Designing a minibinder for NADH-quinone oxidoreductase subunit C

Our target is NADH-quinone oxidoreductase subunit C from unclassified Bacteroidota.

The target sequence: MPAIPTEIIEEKLKARFPESILQSVMHDIHTLVVDKNKILEIIKYLYEEETLGFRFLTTLCGLHFPKQTGAEIGAMYQLHNLETNTRIRLKAFMPVEKPEIDSVTPVFSSANWQERETYDFFGIIFKGHPNLKRILNLDTMEVFPLRKEYPLQENTRKDKDDKWFGR

The starting binder: GKSLEELIEALKKAMERFQNSPPTDEGEEIAKEVIELRLEIVRKLADVEDEEKQIEVMEYLVYTFFQIIAFFKAKYGPGFDV

Modelled complex:
Amino acid sequence: MPAIPTEIIEEKLKARFPESILQSVMHDIHTLVVDKNKILEIIKYLYEEETLGFRFLTTLCGLHFPKQTGAEIGAMYQLHNLETNTRIRLKAFMPVEKPEIDSVTPVFSSANWQERETYDFFGIIFKGHPNLKRILNLDTMEVFPLRKEYPLQENTRKDKDDKWFGR
Amino acid sequence: GKSLEELIEALKKAMERFQNSPPTDEGEEIAKEVIELRLEIVRKLADVEDEEKQIEVMEYLVYTFFQIIAFFKAKYGPGFDV
């Protein structure tokens, strides 16, 4: 199927979120800067709206621009509509002193680990994340099975099963 | 210290070794090397003014992250968590 035209995406987003689409440009990938306070609603709309259907989150990461005063920390989301092979990028910026944004895990459960990594690297608080805590610690590479639950036992069979992973 | 490009090249080389490693203690030592390089790279990102370069680097780090998680799930079981 043909790609969704850039102008259709913009028109629908600006109609639904009239003051929250702060910038829209098309270079290699259609990129929108959006109000950080609307990120979850915008992503939910992109997911659910029948003519948009962005059902795949390919990338979630942080960005850091110290010279961008008052908006030094960014969260970047790449979404994909596989049926039309249409990709978009969303960016939301926040001040380094209080980098908070709604978690998108209610729409994309796959965002769980990516938000945790982003928190670990950039300090962004993803509000509503079901389990937002630090992930990797280079100082202890018996890292997670031994550090929290098994201080003196290795290879114990008290491991959590996989349905607890990311609760 | 090392430049961002030198760190990325070192990470790529470490990832080549890591991807072919079984979930053993030797493989975990490579994972520690990968984790360290990822952190050094993140510390350098603030110096990169080119947004597309930051995104390119971060996309590679996201890829390496999921490889690390897959390795630890294979070694310690599907219930692995941080």

Every structure and binding outcome here is a computed prediction, not a measurement.

We begin with Q54L/D81Y, taking the starting binder as our reference. Its Gln54 hydrogen-bonds to the backbone of target His64 and rests on Phe65, while its Asp81 forms a salt bridge with target Arg116. The predicted outcome is a steep decline in binding. The variant cannot be placed on the target with confidence. Both polar interactions are chemically ruled out, but we cannot apportion the blame.

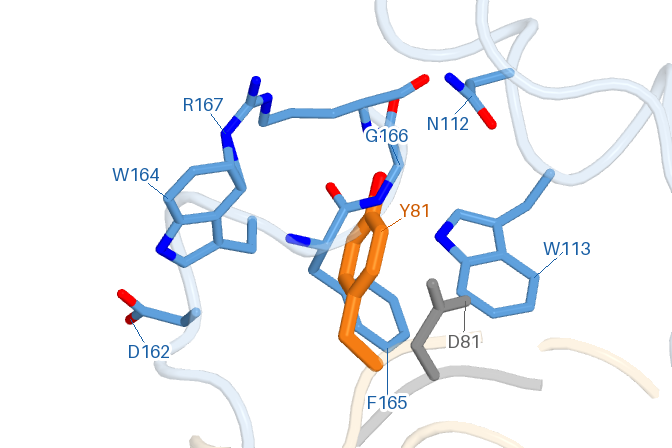
D81Y, laid onto the earlier design's pose near target Trp113 and Trp164, with the old side chain gray, the new one orange and target residues blue. The close-ups each come from a single predicted structure, whose polar contacts are dashed; the text follows the consensus of the predictions, so the two can differ.

Next is F80Y, at a binder loop residue that lies against target Pro145. The computation gives weaker binding. Tyr80 finds no lasting contact, and binder Tyr76 also leaves Pro145. Perhaps the added hydroxyl suits this nonpolar spot poorly.

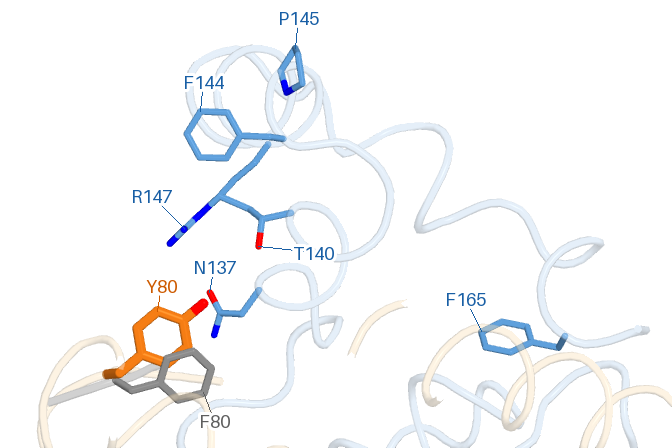
F80Y, with target Phe144 and Pro145.

In the binder's third helix, Ile69 touches target Trp113. Once I69F is made, the binder is expected to grip more loosely than the reference. The ring still meets Trp113, but the binder shifts, and its Val82 gains a backbone hydrogen bond to target Arg116. The larger side chain may not fit without displacing the helix.

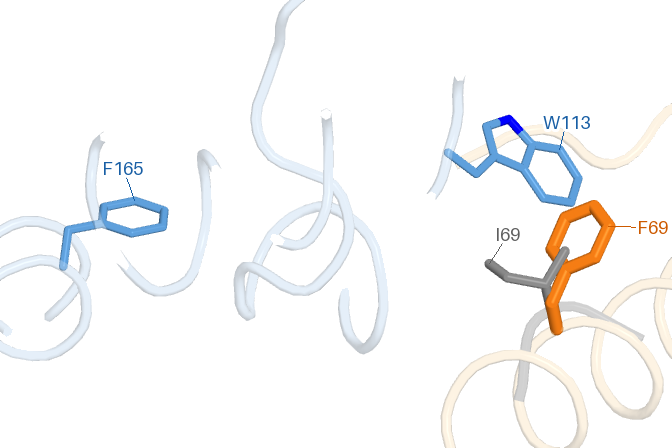
I69F, with target Trp113 and Phe165.

Further along that helix, F72M replaces a ring that sits on target Met141. The binding prediction is essentially no change, so we keep the reference. The pose moves and Met72 only grazes Met141, suggesting that this ring contact contributes little.

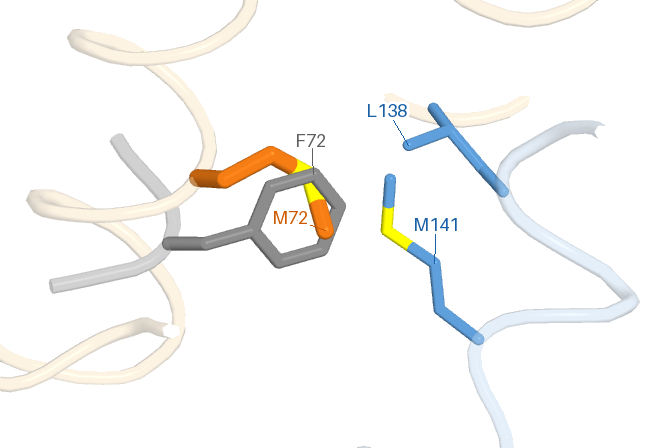
F72M, with target Leu138 and Met141.

Now consider E49R/F80L. Binder Glu49 forms a salt bridge with target Lys67, and binder Phe80 touches target Pro145. This variant is predicted to bind less avidly than the reference. In a shifted pose, Arg49 puts positive charge beside Lys67, while Leu80 merely brushes target Trp113 and Val143. Repulsion or lost packing could each be responsible.

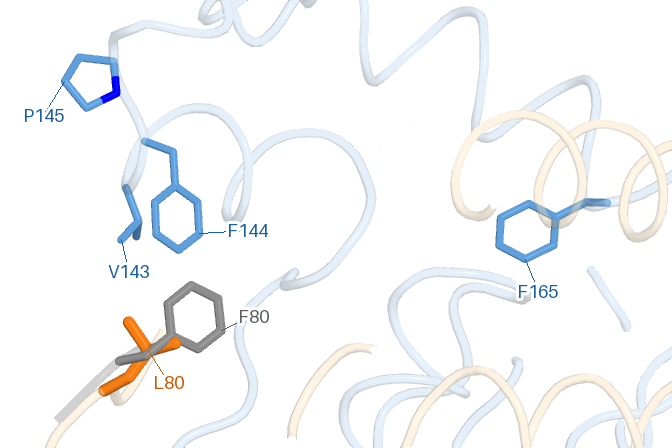
F80L, with target Val143, Phe144 and Pro145.

D81G removes the binder side chain that pairs with target Arg116. Predicted affinity improves, and this candidate becomes the reference. Gly81 hydrogen-bonds to Arg116 through the backbone. As the binder resettles, its Val42 reaches target Phe122 and its Met58 and Leu61 reach Phe121, though contacts with target Pro145 and Ile135 are lost. Glycine's flexibility may let the helices seat better.

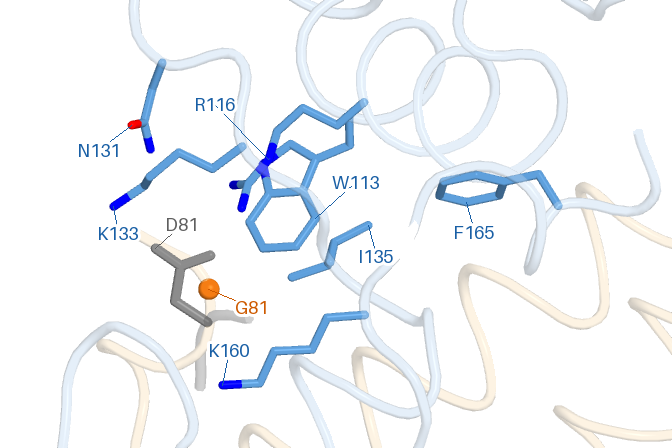
D81G, with target Trp113, Arg116 and Lys133.

With Gly81 in place, we try V82N at the binder's terminal residue, which only skims target Arg116, Asn131 and Lys133. The predicted outcome is about the same binding, and the reference stays. Asn82 is just as loosely engaged, near target Trp113, Arg116 and Asn131, so this side chain probably matters little.

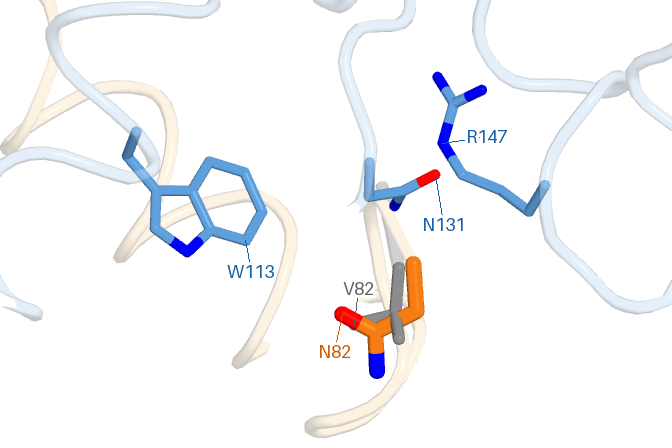
V82N, with target Trp113, Asn131 and Arg147.

The next candidate is N20A/Q54Y. Binder Asn20, in the first helix, has no stable target contact, whereas Gln54 holds the backbone of target His64 and touches Phe65. Computed binding is much weaker. Ala20 stays clear of the target, and Tyr54 bonds to the backbone of target Gly62 and leans on Leu63. The binder moves, its Val42 leaving target Phe122 and its Ala46 leaving His64 and Pro66. Suspicion falls on the tyrosine, although this pair cannot settle the matter.

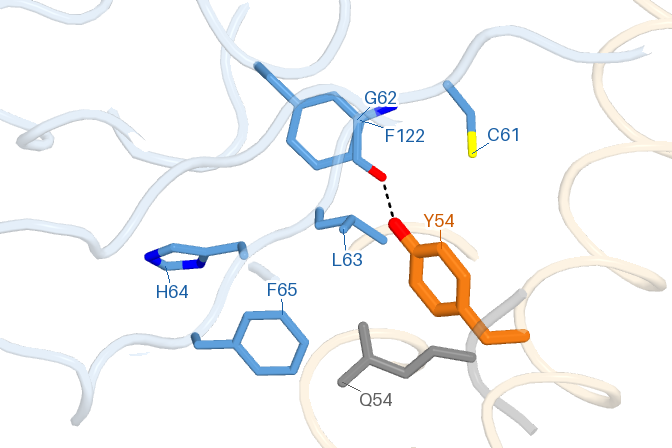
Q54Y in N20A/Q54Y, with target Gly62, Leu63, His64 and Phe65.

L39K/Q54Y changes the same glutamine along with binder Leu39, which rests on target Phe121 from the second helix. The binder is predicted to grip far more loosely than the reference. Lys39 hardly reaches Phe121. Tyr54 bonds to the backbone at target Gly62 and His64, but the pose shifts and binder Met58 leaves Phe121. A charge seems ill suited to that aromatic surface, though its own cost is not isolated.

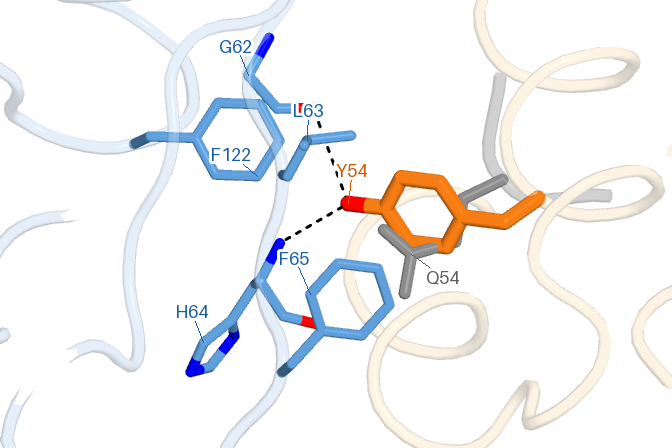
Q54Y in L39K/Q54Y, with target Gly62, His64 and Phe122.

What about Q54Y alone, replacing the amide that bonds to target His64? The binding prediction is a large loss. Tyr54 again meets target Gly62 and Leu63, and binder Val42 and Ala46 lose the same contacts as in N20A/Q54Y. The tyrosine is therefore enough to do the damage, probably by wedging the second helix away.

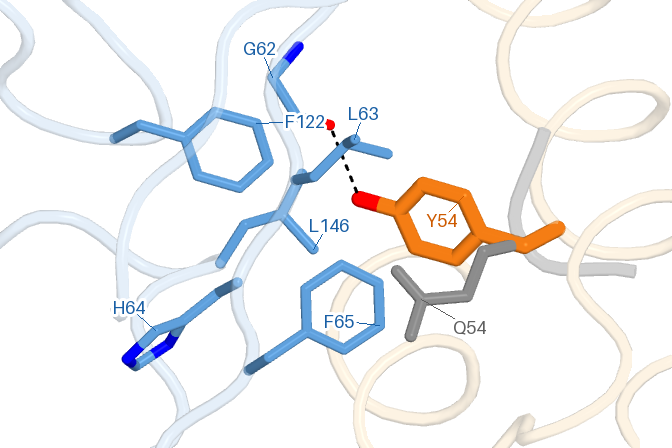
Q54Y alone, with target Gly62, Leu63, His64 and Phe122.

We turn to A46P/L61I. Binder Ala46, late in the second helix, touches target His64 and Pro66, and binder Leu61, in the third, touches target Phe121. This variant is expected to bind more avidly, and it becomes the reference. Both new residues keep those partners. In the adjusted pose, binder Leu45 gains target Phe122 and binder Gln54 gains Leu63, while a few other contacts lapse, including binder Met58 with Phe121. Subtly better shape matching may explain it, but neither mutation can be credited alone.

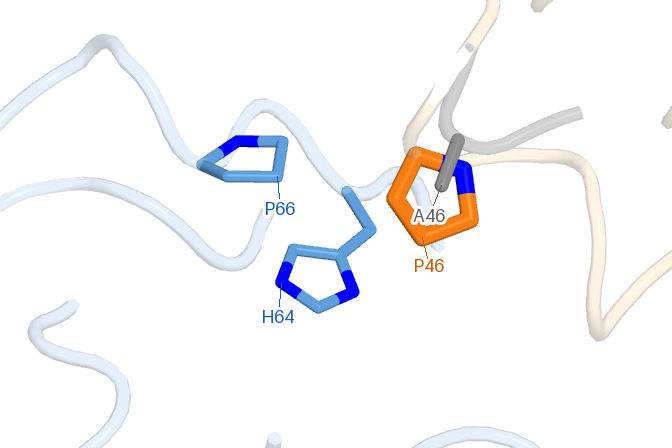
A46P, with target His64 and Pro66.

On that background comes P22E/I68L. Binder Pro22 is a loop residue with no persistent target contact, and Ile68 lies on target Leu136. Predicted affinity holds steady, so neither mutation is kept. Glu22 remains unengaged, Leu68 keeps Leu136, and binder Phe72 now touches it too. Either branched hydrocarbon appears to serve at position 68.

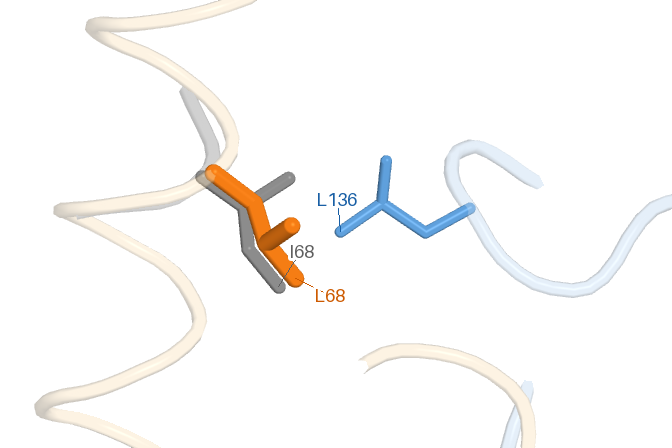
I68L, with target Leu136.

In I55E/F66Y, we change binder Ile55, which sits against target Leu63 and Arg89, and binder Phe66, which sits against target Gln114. The predicted outcome is little change, and the reference stands. Tyr66 keeps Gln114. Glu55 forms salt bridges with target Arg89 and Lys91, but binder Glu52 gives up its own bridge to Arg89. The charge pairs may largely be trading places.

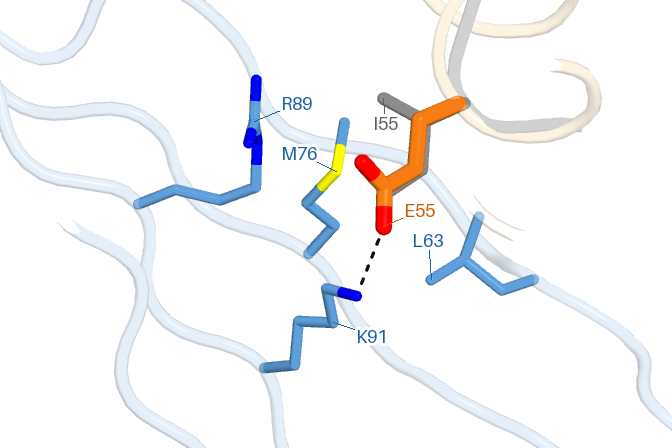
I55E, with target Leu63, Met76, Arg89 and Lys91.

Now we apply Q54Y to the current reference, where Gln54 touches target Leu63 and Phe65 and bonds to the His64 backbone. Computed binding is far weaker. Tyr54 keeps that hydrogen bond, yet the binder shifts, its Val42 and Leu45 leave target Phe122, and its Glu49 stops packing against Lys67. This suggests that the bond is not enough without a side chain that fits.

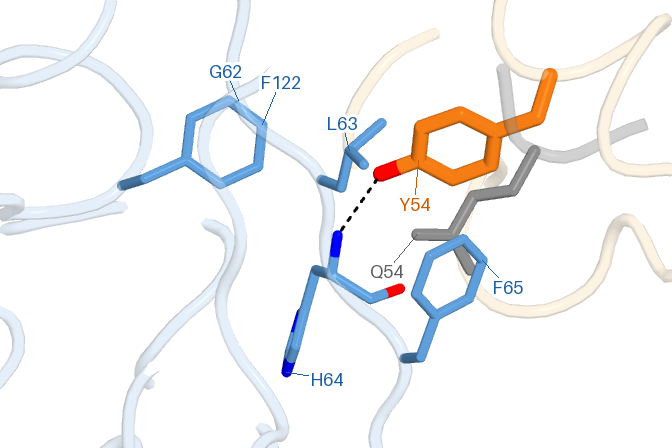
Q54Y on the A46P/L61I/D81G background, with target Leu63, His64 and Phe122.

E49M/F65R alters binder Glu49, the partner of target Lys67, and binder Phe65, which nestles among target Trp113, Glu117, Ile135 and Leu136. The binder is expected to grip much more loosely than the reference. Met49 touches Lys67 without a salt bridge. Arg65 pairs with target Glu117 and hydrogen-bonds to Gln114 and the Leu60 backbone, but abandons Trp113, Ile135 and Leu136 as the pose shifts. New polar bonds probably cannot repay that lost packing, though Met49 may share the blame.

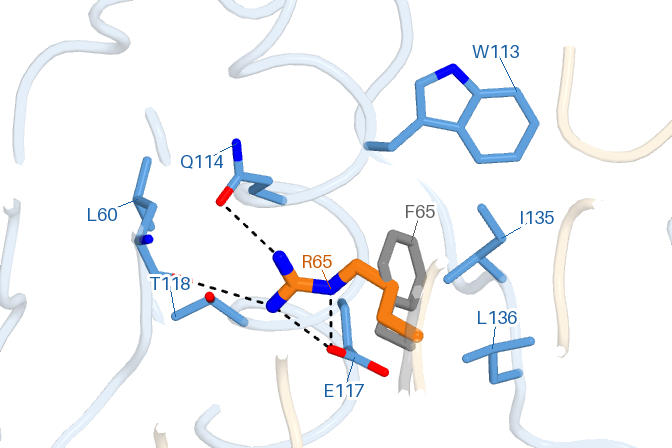
F65R, with target Trp113, Glu117, Ile135 and Leu136.

The best design overall carries A46P/L61I/D81G. It is predicted to bind far better than the starting binder, with a confidently modelled interface.

Its sequence: GKSLEELIEALKKAMERFQNSPPTDEGEEIAKEVIELRLEIVRKLPDVEDEEKQIEVMEYIVYTFFQIIAFFKAKYGPGFGV

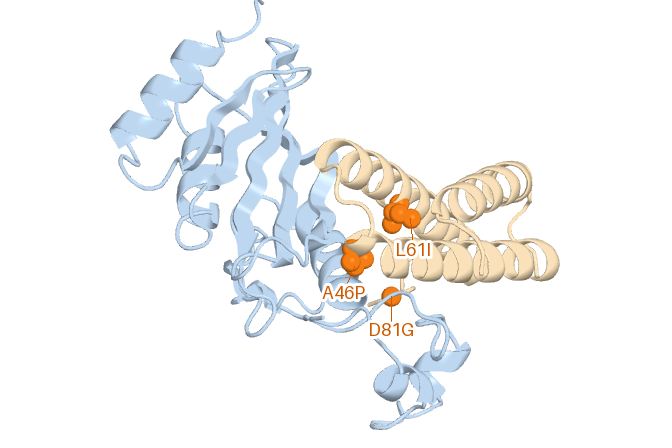
The final complex, with the target pale blue, the binder pale orange and side chains that differ from the start as orange spheres.

So what does this target want? The predictions favor nonpolar packing on two patches. Binder Leu39, Val42, Leu45, Met58 and Ile61 cover target Phe121 and Phe122, while binder Phe65, Ile68, Ile69 and Phe80 cover the surface around target Trp113 and Leu136. They favor a slender glutamine at binder position 54 to meet the target backbone, and the Pro46 and Ile61 combination. In the modelled complex, binder Glu49, Glu51, Glu52 and Glu59 face target Lys67, Lys91 and Arg89, and binder Arg38 answers target Glu117. At the tail, glycine at 81 is preferred to the salt-bridging aspartate.

The predictions argue against tyrosine at binder positions 54 and 80 and phenylalanine at 69. Less certainly, because these came in paired mutations, they discourage positive charge at 39, 49 and 65. Above all, they favor side chains that let both helices stay seated, even over ones that add polar bonds.